The target is the flagellar protein FliJ from Clostridium, a soluble component of the flagellar export machinery; the sequence here may be only one domain of it. The binder is a 77-residue minibinder built mainly from two helices. Every structure and every outcome on this page is a computer prediction, and none has been measured at the bench.

Target sequence: MGQTYKFKLQRLLDLREKEEDGKKIVFMEALREKNRVEEELKSLEDSFQRYSTVNNNMSVTERKIQHHYLNLLNSTIDITQEKLKTDEERVTLTRKELVTAQVNKKIVGILKDKDQAAFIKEENRIEQIQNDEFALYGFIRECGRR

Starting binder sequence: SRRRLRRRIRRLRRRIARIQRAADPLLNEALDRGQRTDDPGERERLYQLAMAIGGVENFLTDILRRRIARAERRLAA

Predicted starting complex, target first:
């Protein structure tokens, strides 16, 4: 009858999995925020391009307001670029932390793989002994009838 | 480091105020001109510009307000 496999360090492996999951969530949140800011920067740059062109139907008042908006937009683009750089740095940092957590989990996972292989090997050895015993008893019975 | 955090919050609040002082009169001027003009094309362009100004103002001040909130949480800890 086969035994159920149990890994002595399973609680440590579970802890490492929780740590990896936490780092994954933080990394995904950092990436999501970086992507959001990146898309907004593209929108701001498109707006700058759109409003850099003078329409020949524009009133003096329109041109004045548009000019001041472009100045505001330049400042906004600068601040958004600063934020994007910070967000990119955070993505790099959180990715490195995730990779470290993945390695930490993998180390314990390799120990489990080795331990499980040893368990299976021992289970197969026990089964082989039982099968050899049945074959021996059958052979003895056949030889004993004459 | 509490002193640095308070200085950072003051600096961020001053930046928000500067943005609002630049954006709010432009927004209002665009809306005021849009209401007074007899040219439907000018009115549409001015209302679009007002929306653009408001959008940029909201986005930028939101970034800075989030930084202030983070700094305030660190002060409370």
């Amino acid at each position: 009858m086969g035994q159920t496999y149990k890994f002595k360090l399973q609680r440590l492996l579970d802890l490492r999995e929780k740590e990896e999951d936490g780092k994954k969530i933080v990394f995904m949140e950092a990436l999501r925020e970086k992507n959001r800011v990146e898309e907004e920067l593209k929108s701001l740059e498109d707006s700058f391009q759109r409003y850099s062109t003078v329409n020949n139907n524009m009133s003096v008042t329109e041109r004045k307001i548009q000019h001041h908006y472009l100045n505001l937009l330049n400042s906004t683009i600068d601040i958004t670029q600063e934020k994007l750089k910070t967000d990119e740095e955070r993505v790099t940092l959180t990715r490195k932390e995730l990779v470290t957590a993945q390695v930490n989990k993998k180390i314990v996972g390799i120990l489990k793989d080795k331990d499980q292989a040893a368990f299976i090997k021992e289970e197969n050895r026990i089964e082989q002994i039982q099968n050899d015993e049945f074959a021996l008893y059958g052979f003895i019975r056949e030889c004993g009838r004459r | 480091s509490r002193r640095r955090l308070r200085r950072r919050i003051r600096r961020l609040r001053r930046r928000i105020a500067r943005i609002q002082r630049a954006a709010d009169p432009l927004l209002n001027e665009a809306l005021d001109r849009g209401q007074r003009t007899d040219d439907p094309g000018e009115r549409e362009r001015l209302y679009q510009l007002a929306m653009a100004i408001g959008g940029v103002e909201n986005f930028l001040t939101d970034i800075l307000r989030r930084r202030i909130a983070r700094a305030e949480r660190r002060l409370a800890a």

The site lies on two helices of the target and the loop between them. The first helix contributes residues from Glu33 to Tyr51, the loop contributes Asn55 to Ser59, and the second helix runs through the site from Thr61 to Lys83. Target residues Leu44, Ile65, Tyr69, Leu72 and Ile79 offer nonpolar surface. Around them sit charged residues, including Glu40, Glu62 and Glu82 on the acidic side and Arg36, Arg50 and Lys83 on the basic side. A binder therefore meets both greasy and charged ground here.

## V56L

The first substitution is in the binder's second helix, where Val56 rests against Tyr69, Leu72 and Thr76 of the target. Leucine is also nonpolar, but larger.

Regarding the target, the V56L variant is predicted to be a worse binder than the working design, which stays as it was. Leu56 keeps all the old contacts and adds Leu73. Its neighbors shift, though: Phe59 trades Thr80 for Thr76, Leu60 leaves Ile79, and Ile63 leaves Lys83. The extra bulk possibly disturbs packing further along the helix.

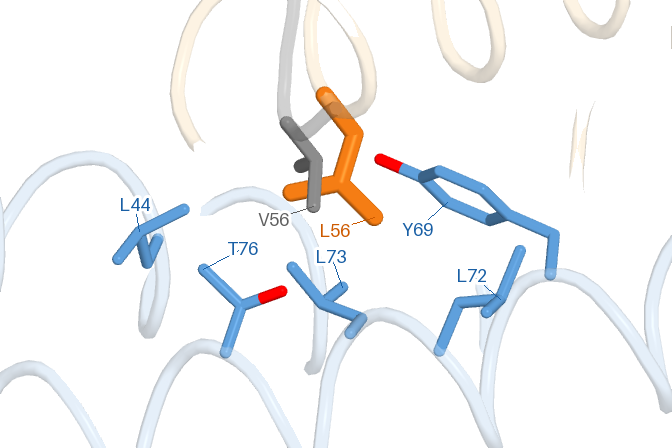
V56L, with target residues Leu44, Tyr69, Leu72, Leu73 and Thr76; the old side chain is gray, the new one orange and the target's residues blue. Throughout, dashed lines are the polar contacts of just the one model drawn; the text goes by what most predictions agree on, which may be fewer bonds.

## E42V with R45Q

Both substitutions fall near the start of the binder's second helix. Glu42 hydrogen-bonds to the target's Ser59 and also lies against Glu62, despite the like charge. Arg45 forms a salt bridge with the same Glu62.

Following E42V and R45Q, the binder–target complex shows badly impaired binding in the prediction, and the working design is kept. The binder settles in a different pose, where neither Val42 nor Gln45 holds a lasting contact with the target. Glutamine carries no charge to pair with Glu62, which may contribute, but the two changes cannot be separated here.

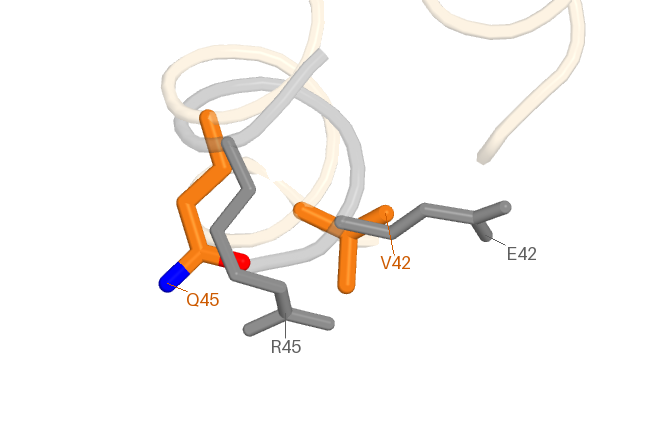
E42V and R45Q, with the old binder laid onto the new pose and no target residue close enough to be drawn.

## R67K

Arg67 sits late in the binder's second helix and only grazes the target's Lys83. Lysine preserves the positive charge.

The interface with the target after R67K is predicted to be about as stable as before, so the working design is not changed. Lys67 has no lasting contact with the target. Since the original residue contributes little contact and the charge is unchanged, a neutral result is unsurprising.

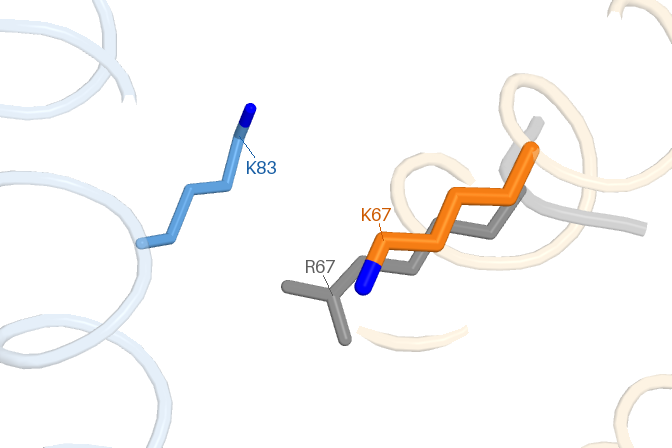
R67K, with target residue Lys83.

## E29Q with L46K

Glu29, in the binder's first helix, lies against the target's Ile65. Leu46, in the second helix, packs against Glu62. One substitution removes a negative charge, and the other puts a positive charge in place of a nonpolar side chain.

For E29Q and L46K together, the model expects binding to fall a long way, and the working design carries on without them. The pose changes, and both new side chains lose touch with the target. Lysine might have been expected to pair with Glu62, but no such contact appears. The loss of nonpolar surface at 46 may play a part, though the pair does not show which change matters more.

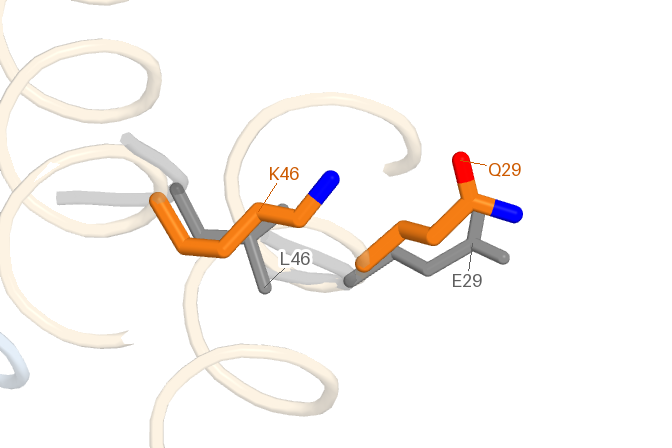
E29Q and L46K, with the old binder laid onto the new pose and no target residue close enough to be drawn.

## E29R with R33N

These two substitutions sit near the end of the binder's first helix. Glu29 touches the target's Ile65, and Arg33 packs against Thr61. The first change reverses a charge, and the second removes one.

Once E29R and R33N are introduced, the predicted interaction between this binder and the target weakens greatly, so neither is retained. The model cannot place this variant reliably, so there are no trustworthy new contacts to read. The contacts do not explain the result or divide it between the two positions.

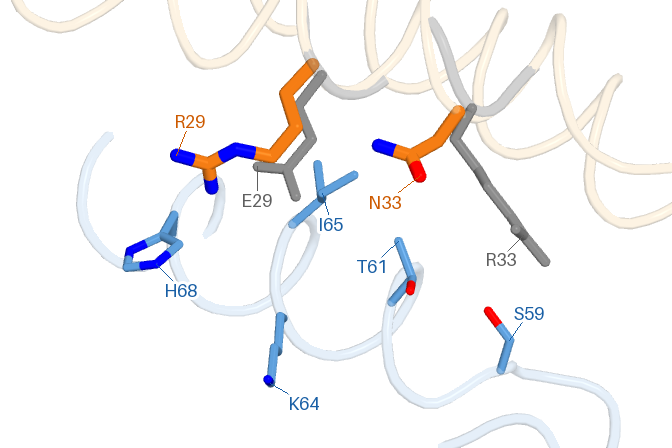
E29R and R33N, with target residues Ser59, Thr61, Lys64, Ile65 and His68.

## L46F

Here Leu46 changes alone. It packs against the target's Glu62, and phenylalanine offers a larger, aromatic, still nonpolar side chain.

L46F yields a binder that, compared to the working design, is predicted to grip the target less firmly; Leu46 stays. Phe46 still packs against Glu62. Elsewhere, Ala52 gains Tyr51 and Phe59 gains Thr76, while Ala30 loses Ile65 and Glu42 loses its hydrogen bond to Ser59. Phenylalanine has no polar group with which to make up for that lost bond, a possible reason for the decline.

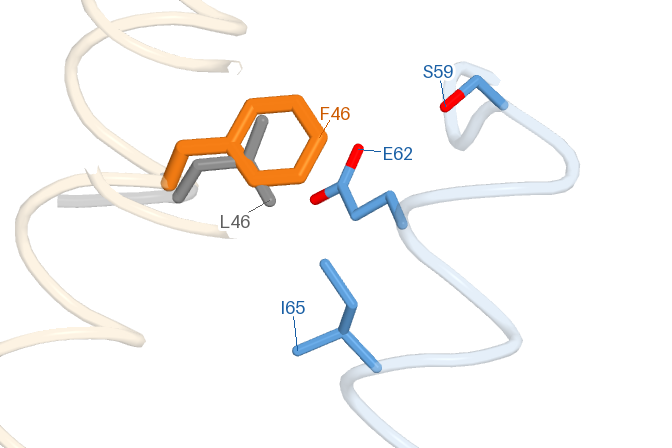
L46F, with target residues Ser59, Glu62 and Ile65.

## L49M with F59R

Leu49 occupies a nonpolar patch of the target, touching Tyr51, Ile65, Gln66 and Tyr69. Phe59, further along the same binder helix, packs against Glu40, Leu44 and Thr80. Methionine remains nonpolar; arginine brings a positive charge.

Regarding the target, the L49M and F59R variant is predicted to be a far worse binder than the working design, which remains in place. Met49 keeps Ile65 and Gln66 and reaches Glu62, but leaves both tyrosines. Arg59 hydrogen-bonds to Ser43 and gives up the old Phe59 contacts. A charged side chain probably suits the surface beside Leu44 poorly, although L49M may share in the loss.

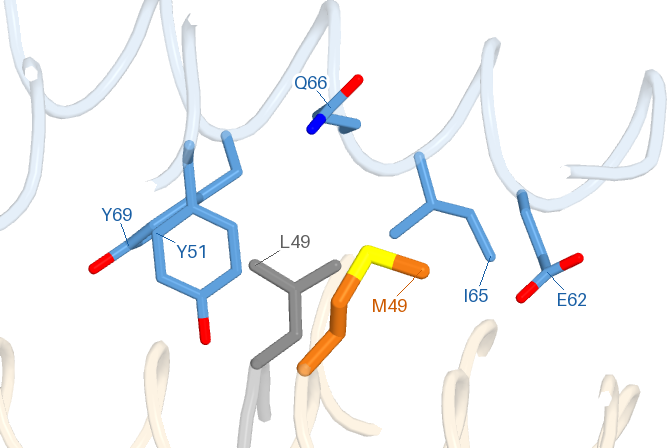
L49M, with target residues Tyr51, Glu62, Ile65, Gln66 and Tyr69.

## R15K with E42D

Arg15, in the binder's first helix, lightly touches the target's Ile79. Glu42 has its hydrogen bond to Ser59 and its contact with Glu62. Both substitutions preserve charge, but aspartate is shorter than glutamate.

Following R15K and E42D, the binder–target complex shows severely impaired binding in the prediction, and both original residues are kept. The model is unsure where this binder sits, so its contacts cannot be interpreted. Aspartate's shorter reach toward Ser59 is one possible factor, not an established one.

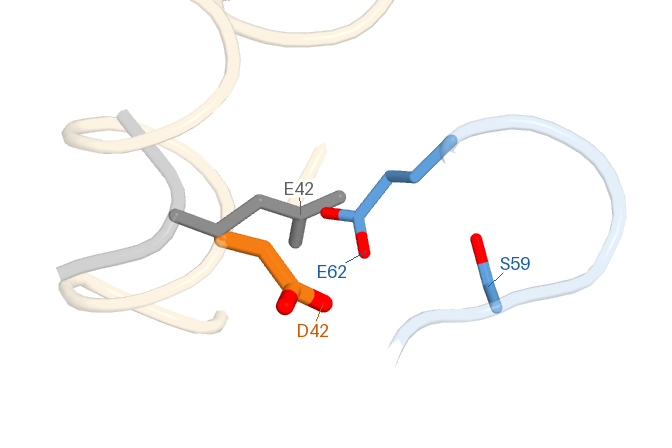
E42D, with target residues Ser59 and Glu62.

## E29K with R33K

The end of the first helix changes again. Glu29, against the target's Ile65, becomes positive, while Arg33, against Thr61, keeps its charge as lysine.

The interface with the target after E29K and R33K is predicted to be less stable, and the working design is unchanged. The pose shifts, and both lysines lose contact with the target. Loss of the negative charge at 29 may matter, but the paired edit does not isolate it.

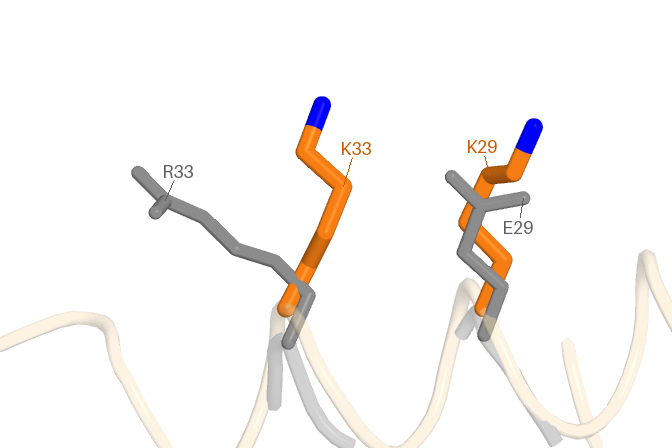
E29K and R33K, with the old binder laid onto the new pose and no target residue close enough to be drawn.

## E42F with F59Y

Both positions are in the binder's second helix. Glu42 hydrogen-bonds to the target's Ser59 and lies by Glu62, while Phe59 packs against Glu40, Leu44 and Thr80. One substitution replaces a charge with an aromatic ring; the other adds a hydroxyl to an existing ring.

For E42F and F59Y, the model expects binding to fall sharply, so the working design keeps Glu42 and Phe59. No dependable placement emerges for the new side chains. Phenylalanine cannot replace the side-chain hydrogen bond of Glu42, which may hurt, but the effect of F59Y remains unknown.

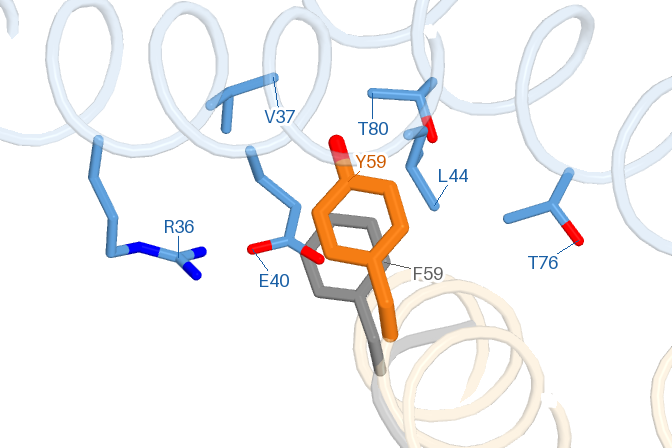
F59Y, with the variant laid onto the earlier design's pose and target residues Arg36, Val37, Glu40, Leu44, Thr76 and Thr80.

## Q48E

Gln48, in the binder's second helix, lies at the edge of the interface and lightly touches the target's Arg50 and Tyr51. Glutamate is similar in size but negatively charged.

Once Q48E is introduced, the interaction between this binder and the target is predicted to persist essentially unaltered, and Gln48 is kept. Glu48 does form a salt bridge with Arg50, as their opposite charges would allow. That new contact seems to add little to the predicted binding.

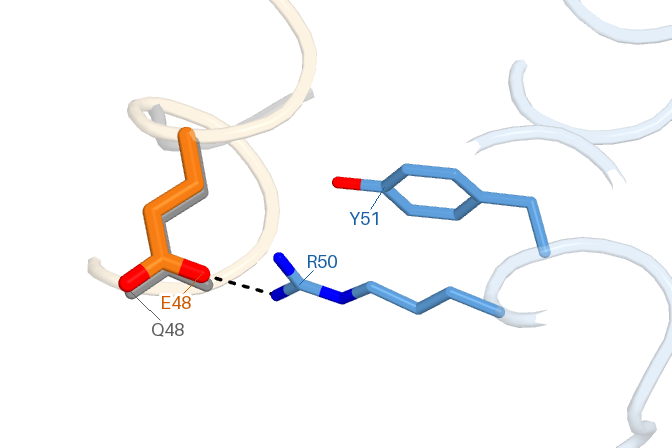
Q48E, with target residues Arg50 and Tyr51.

## V56Y with L60Y

Val56 packs against the target's Tyr69, Leu72 and Thr76; Leu60, one turn later, packs against Thr76 and Ile79. Both become tyrosine, which is larger and carries a polar hydroxyl.

V56Y and L60Y together yield a binder that, compared to the working design, is predicted to grip the target less firmly; neither is adopted. The pose changes, and neither tyrosine keeps a lasting contact with the target. Two large rings may be too bulky for this stretch, although the pair does not show whether either would be tolerated alone.

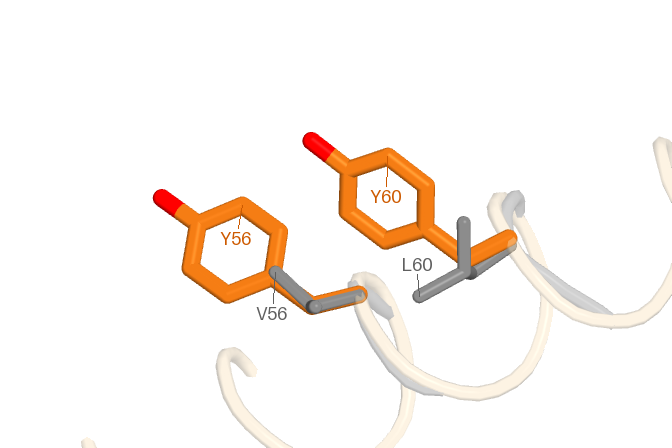
V56Y and L60Y, with the old binder laid onto the new pose and no target residue close enough to be drawn.

## R33E with F59I

Arg33, in the binder's first helix, packs against the target's Thr61. Phe59, in the second, packs against Glu40, Leu44 and Thr80. The substitutions reverse a charge and exchange an aromatic side chain for a smaller nonpolar one.

Regarding the target, the R33E and F59I variant is predicted to be a better binder than the working design, and both substitutions are carried forward. Glu33 still packs against Thr61; Ile59 keeps Glu40 and Leu44 but loses Thr80. Elsewhere, Ala52 reaches Tyr51, and Arg66 packs against Arg36 and forms a salt bridge with Glu40, while Ala30 loses Ile65. The smaller Ile59 may leave more room for Arg66, but the gain belongs to the pair.

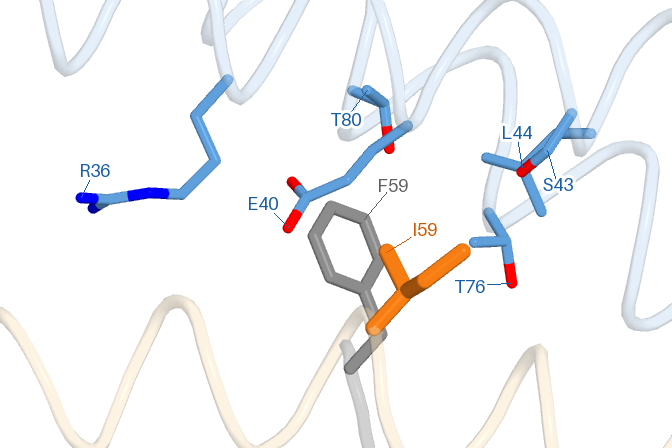
F59I, with target residues Arg36, Glu40, Ser43, Leu44, Thr76 and Thr80.

## R45G

The working design now carries Glu33 and Ile59. Its Arg45 packs against the target's Glu62 and forms a salt bridge with it. Glycine removes the whole side chain.

Following R45G, the binder–target complex shows impaired binding in the prediction, so Arg45 stays. Gly45 only brushes Glu62. Ala30 regains Ile65, the binder's Asp62 pairs with Arg36, and Ile63 reaches Thr80, but Arg66 loses its salt bridge with Glu40. Losing the positive charge opposite Glu62 is a likely reason, and the new contacts do not appear to compensate.

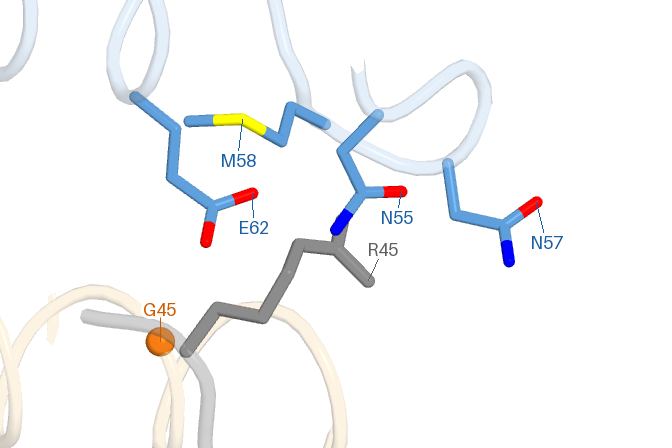
R45G, with target residues Asn55, Asn57, Met58 and Glu62.

## A30F with R45N

Ala30, in the binder's first helix, has a light contact with the target's Ile65. Arg45 holds its salt bridge with Glu62. The substitutions add a large aromatic ring at one site and remove a charge at the other.

The interface with the target after A30F and R45N is predicted to be much less stable, and the working design is retained. The model gives no reliable arrangement for either new residue. Asparagine cannot restore the charge pairing with Glu62, but the bulk of Phe30 may matter as well.

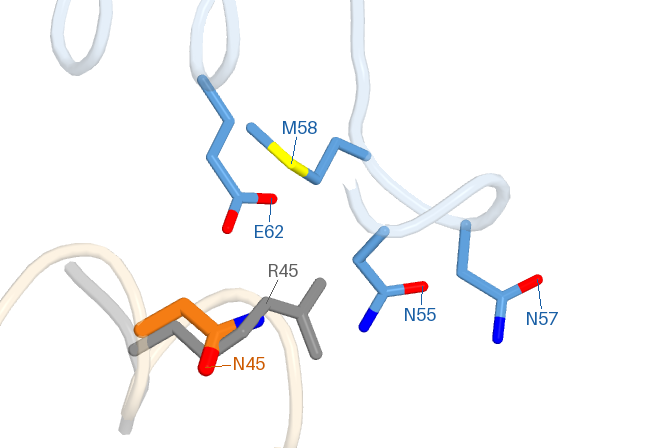
R45N, with the variant laid onto the earlier design's pose and target residues Asn55, Asn57, Met58 and Glu62.

## A23F with I59D

Ala23, in the binder's first helix, lightly touches the target's Leu72. Ile59 packs against Glu40 and Leu44. Phenylalanine adds nonpolar bulk, while aspartate brings a negative charge to a nonpolar position.

For A23F and I59D, the model expects binding to fall, and neither is kept. Phe23 packs against Tyr69 and Leu72, but Asp59 exchanges its old contacts for packing and a hydrogen bond with Ser43. Ala52 and Val56 both leave Tyr69, and Gln48 loses its hydrogen bond to Arg50. A charged residue is probably a poor substitute for nonpolar Ile59, though A23F may also contribute.

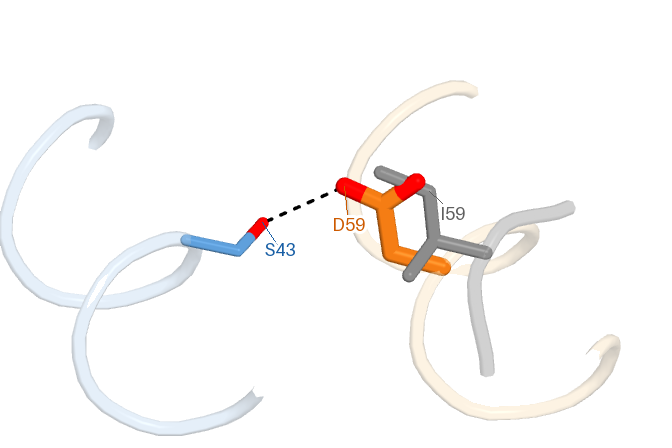
I59D, with the old binder laid onto the new pose and target residue Ser43.

## L60H

Leu60, in the binder's second helix, packs against the target's Thr76 and Ile79. Histidine is aromatic and can form hydrogen bonds.

Once L60H is introduced, the interaction between this binder and the target is predicted to strengthen, and the working design takes on His60. The new residue keeps Thr76 and Ile79, adds Ser75, and hydrogen-bonds to Thr76. Ile19 gains Leu72, Val56 gains Leu73 and Ile59 gains Thr76, while Ala52 loses Tyr51 and Arg66 loses its contacts with Arg36 and Glu40. A polar ring beside Ser75 and Thr76 plausibly explains part of the gain.

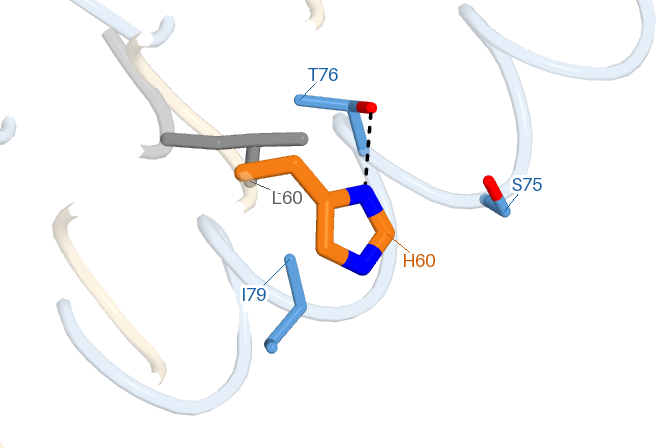
L60H, with target residues Ser75, Thr76 and Ile79.

## R45I with I63M

Arg45 still pairs with the target's Glu62. Ile63, later in the same binder helix, packs against Ile79, Thr80 and Lys83. One substitution replaces a charge with a nonpolar side chain; the other exchanges one nonpolar side chain for a more flexible one.

R45I and I63M yield a binder that, compared to the working design, is predicted to grip the target less firmly, so both are left out. Ile45 merely skims Glu62, and Met63 loses Lys83. The binder's Glu29 gains a salt bridge with Lys64, and Glu42 packs against Glu62. Loss of the charge at 45 is a likely contributor, but I63M is not tested separately.

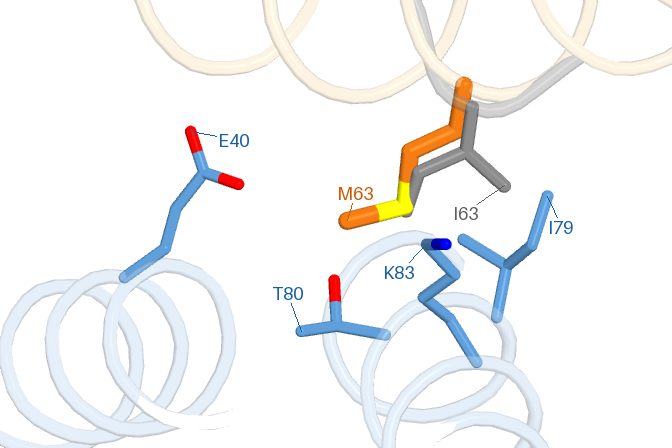
I63M, with target residues Glu40, Ile79, Thr80 and Lys83.

## L46Y

Leu46 again changes alone. It packs against the target's Glu62, and tyrosine offers an aromatic ring with a polar hydroxyl.

Regarding the target, the L46Y variant is predicted to be about as good a binder as the working design, which keeps Leu46. Tyr46 hydrogen-bonds to Ser59 and to the backbone of Glu62, and packs against Glu62 and Ile65. In exchange, Glu42 loses its hydrogen bond to Ser59, and Leu49 loses Gln66. The new polar contacts may roughly offset those losses.

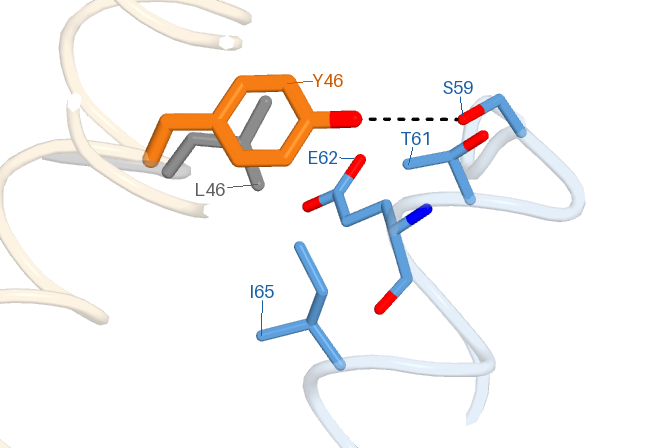
L46Y, with target residues Ser59, Thr61, Glu62 and Ile65.

## What this site wants from a binder

The best design overall carries R33E, F59I and L60H, and is predicted to bind far better than the starting binder.

Best binder sequence: SRRRLRRRIRRLRRRIARIQRAADPLLNEALDEGQRTDDPGERERLYQLAMAIGGVENIHTDILRRRIARAERRLAA

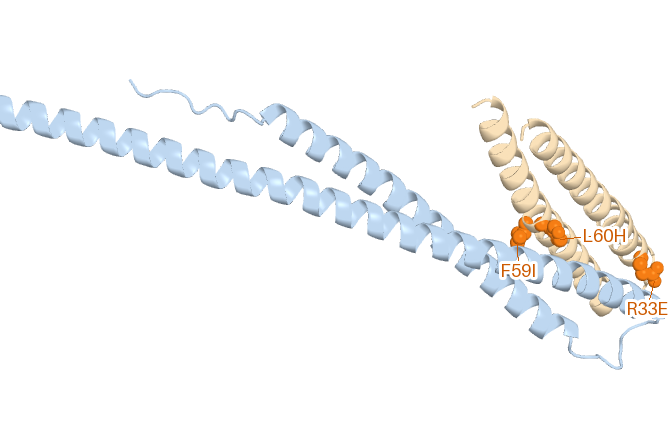
The whole complex, with the target in pale blue, the binder in pale orange, and the side chains that differ from the start shown as orange spheres.

The predictions favor a nonpolar face on the binder's second helix. Leu49, Ala52, Ile53 and Val56 meet the target around Tyr69, while Leu26 adds contact from the first helix. At 56, valine looks best among the residues tried: leucine alone is predicted to be worse, and tyrosine fails alongside L60Y. Leu49 is less certain, because its only replacement comes with F59R.

Position 45 calls for a positive charge opposite the target's Glu62. Every replacement tried there is uncharged and predicted to be worse, and R45G shows this without a second edit. Glu42 also seems worth keeping for its link to Ser59, but all its replacements arrive in pairs.

Position 59 favors a nonpolar side chain near Leu44. Isoleucine belongs to an improved pair, while arginine and aspartate appear in weaker ones. At 60, histidine is favored for contact with Ser75, Thr76 and Ile79. Leu46 can become tyrosine at little predicted cost, but phenylalanine is worse, and lysine appears in a much weaker pair.

On the first helix, Glu29 is best left alone, since its replacements all appear in weaker pairs. Glu33 is favored, but only as part of the pair with Ile59. At the edge, positions 48 and 67 tolerate the changes tried, so they offer less to gain. The main things to avoid are losing the charge at 45, adding bulk at 56, and placing charge at 59.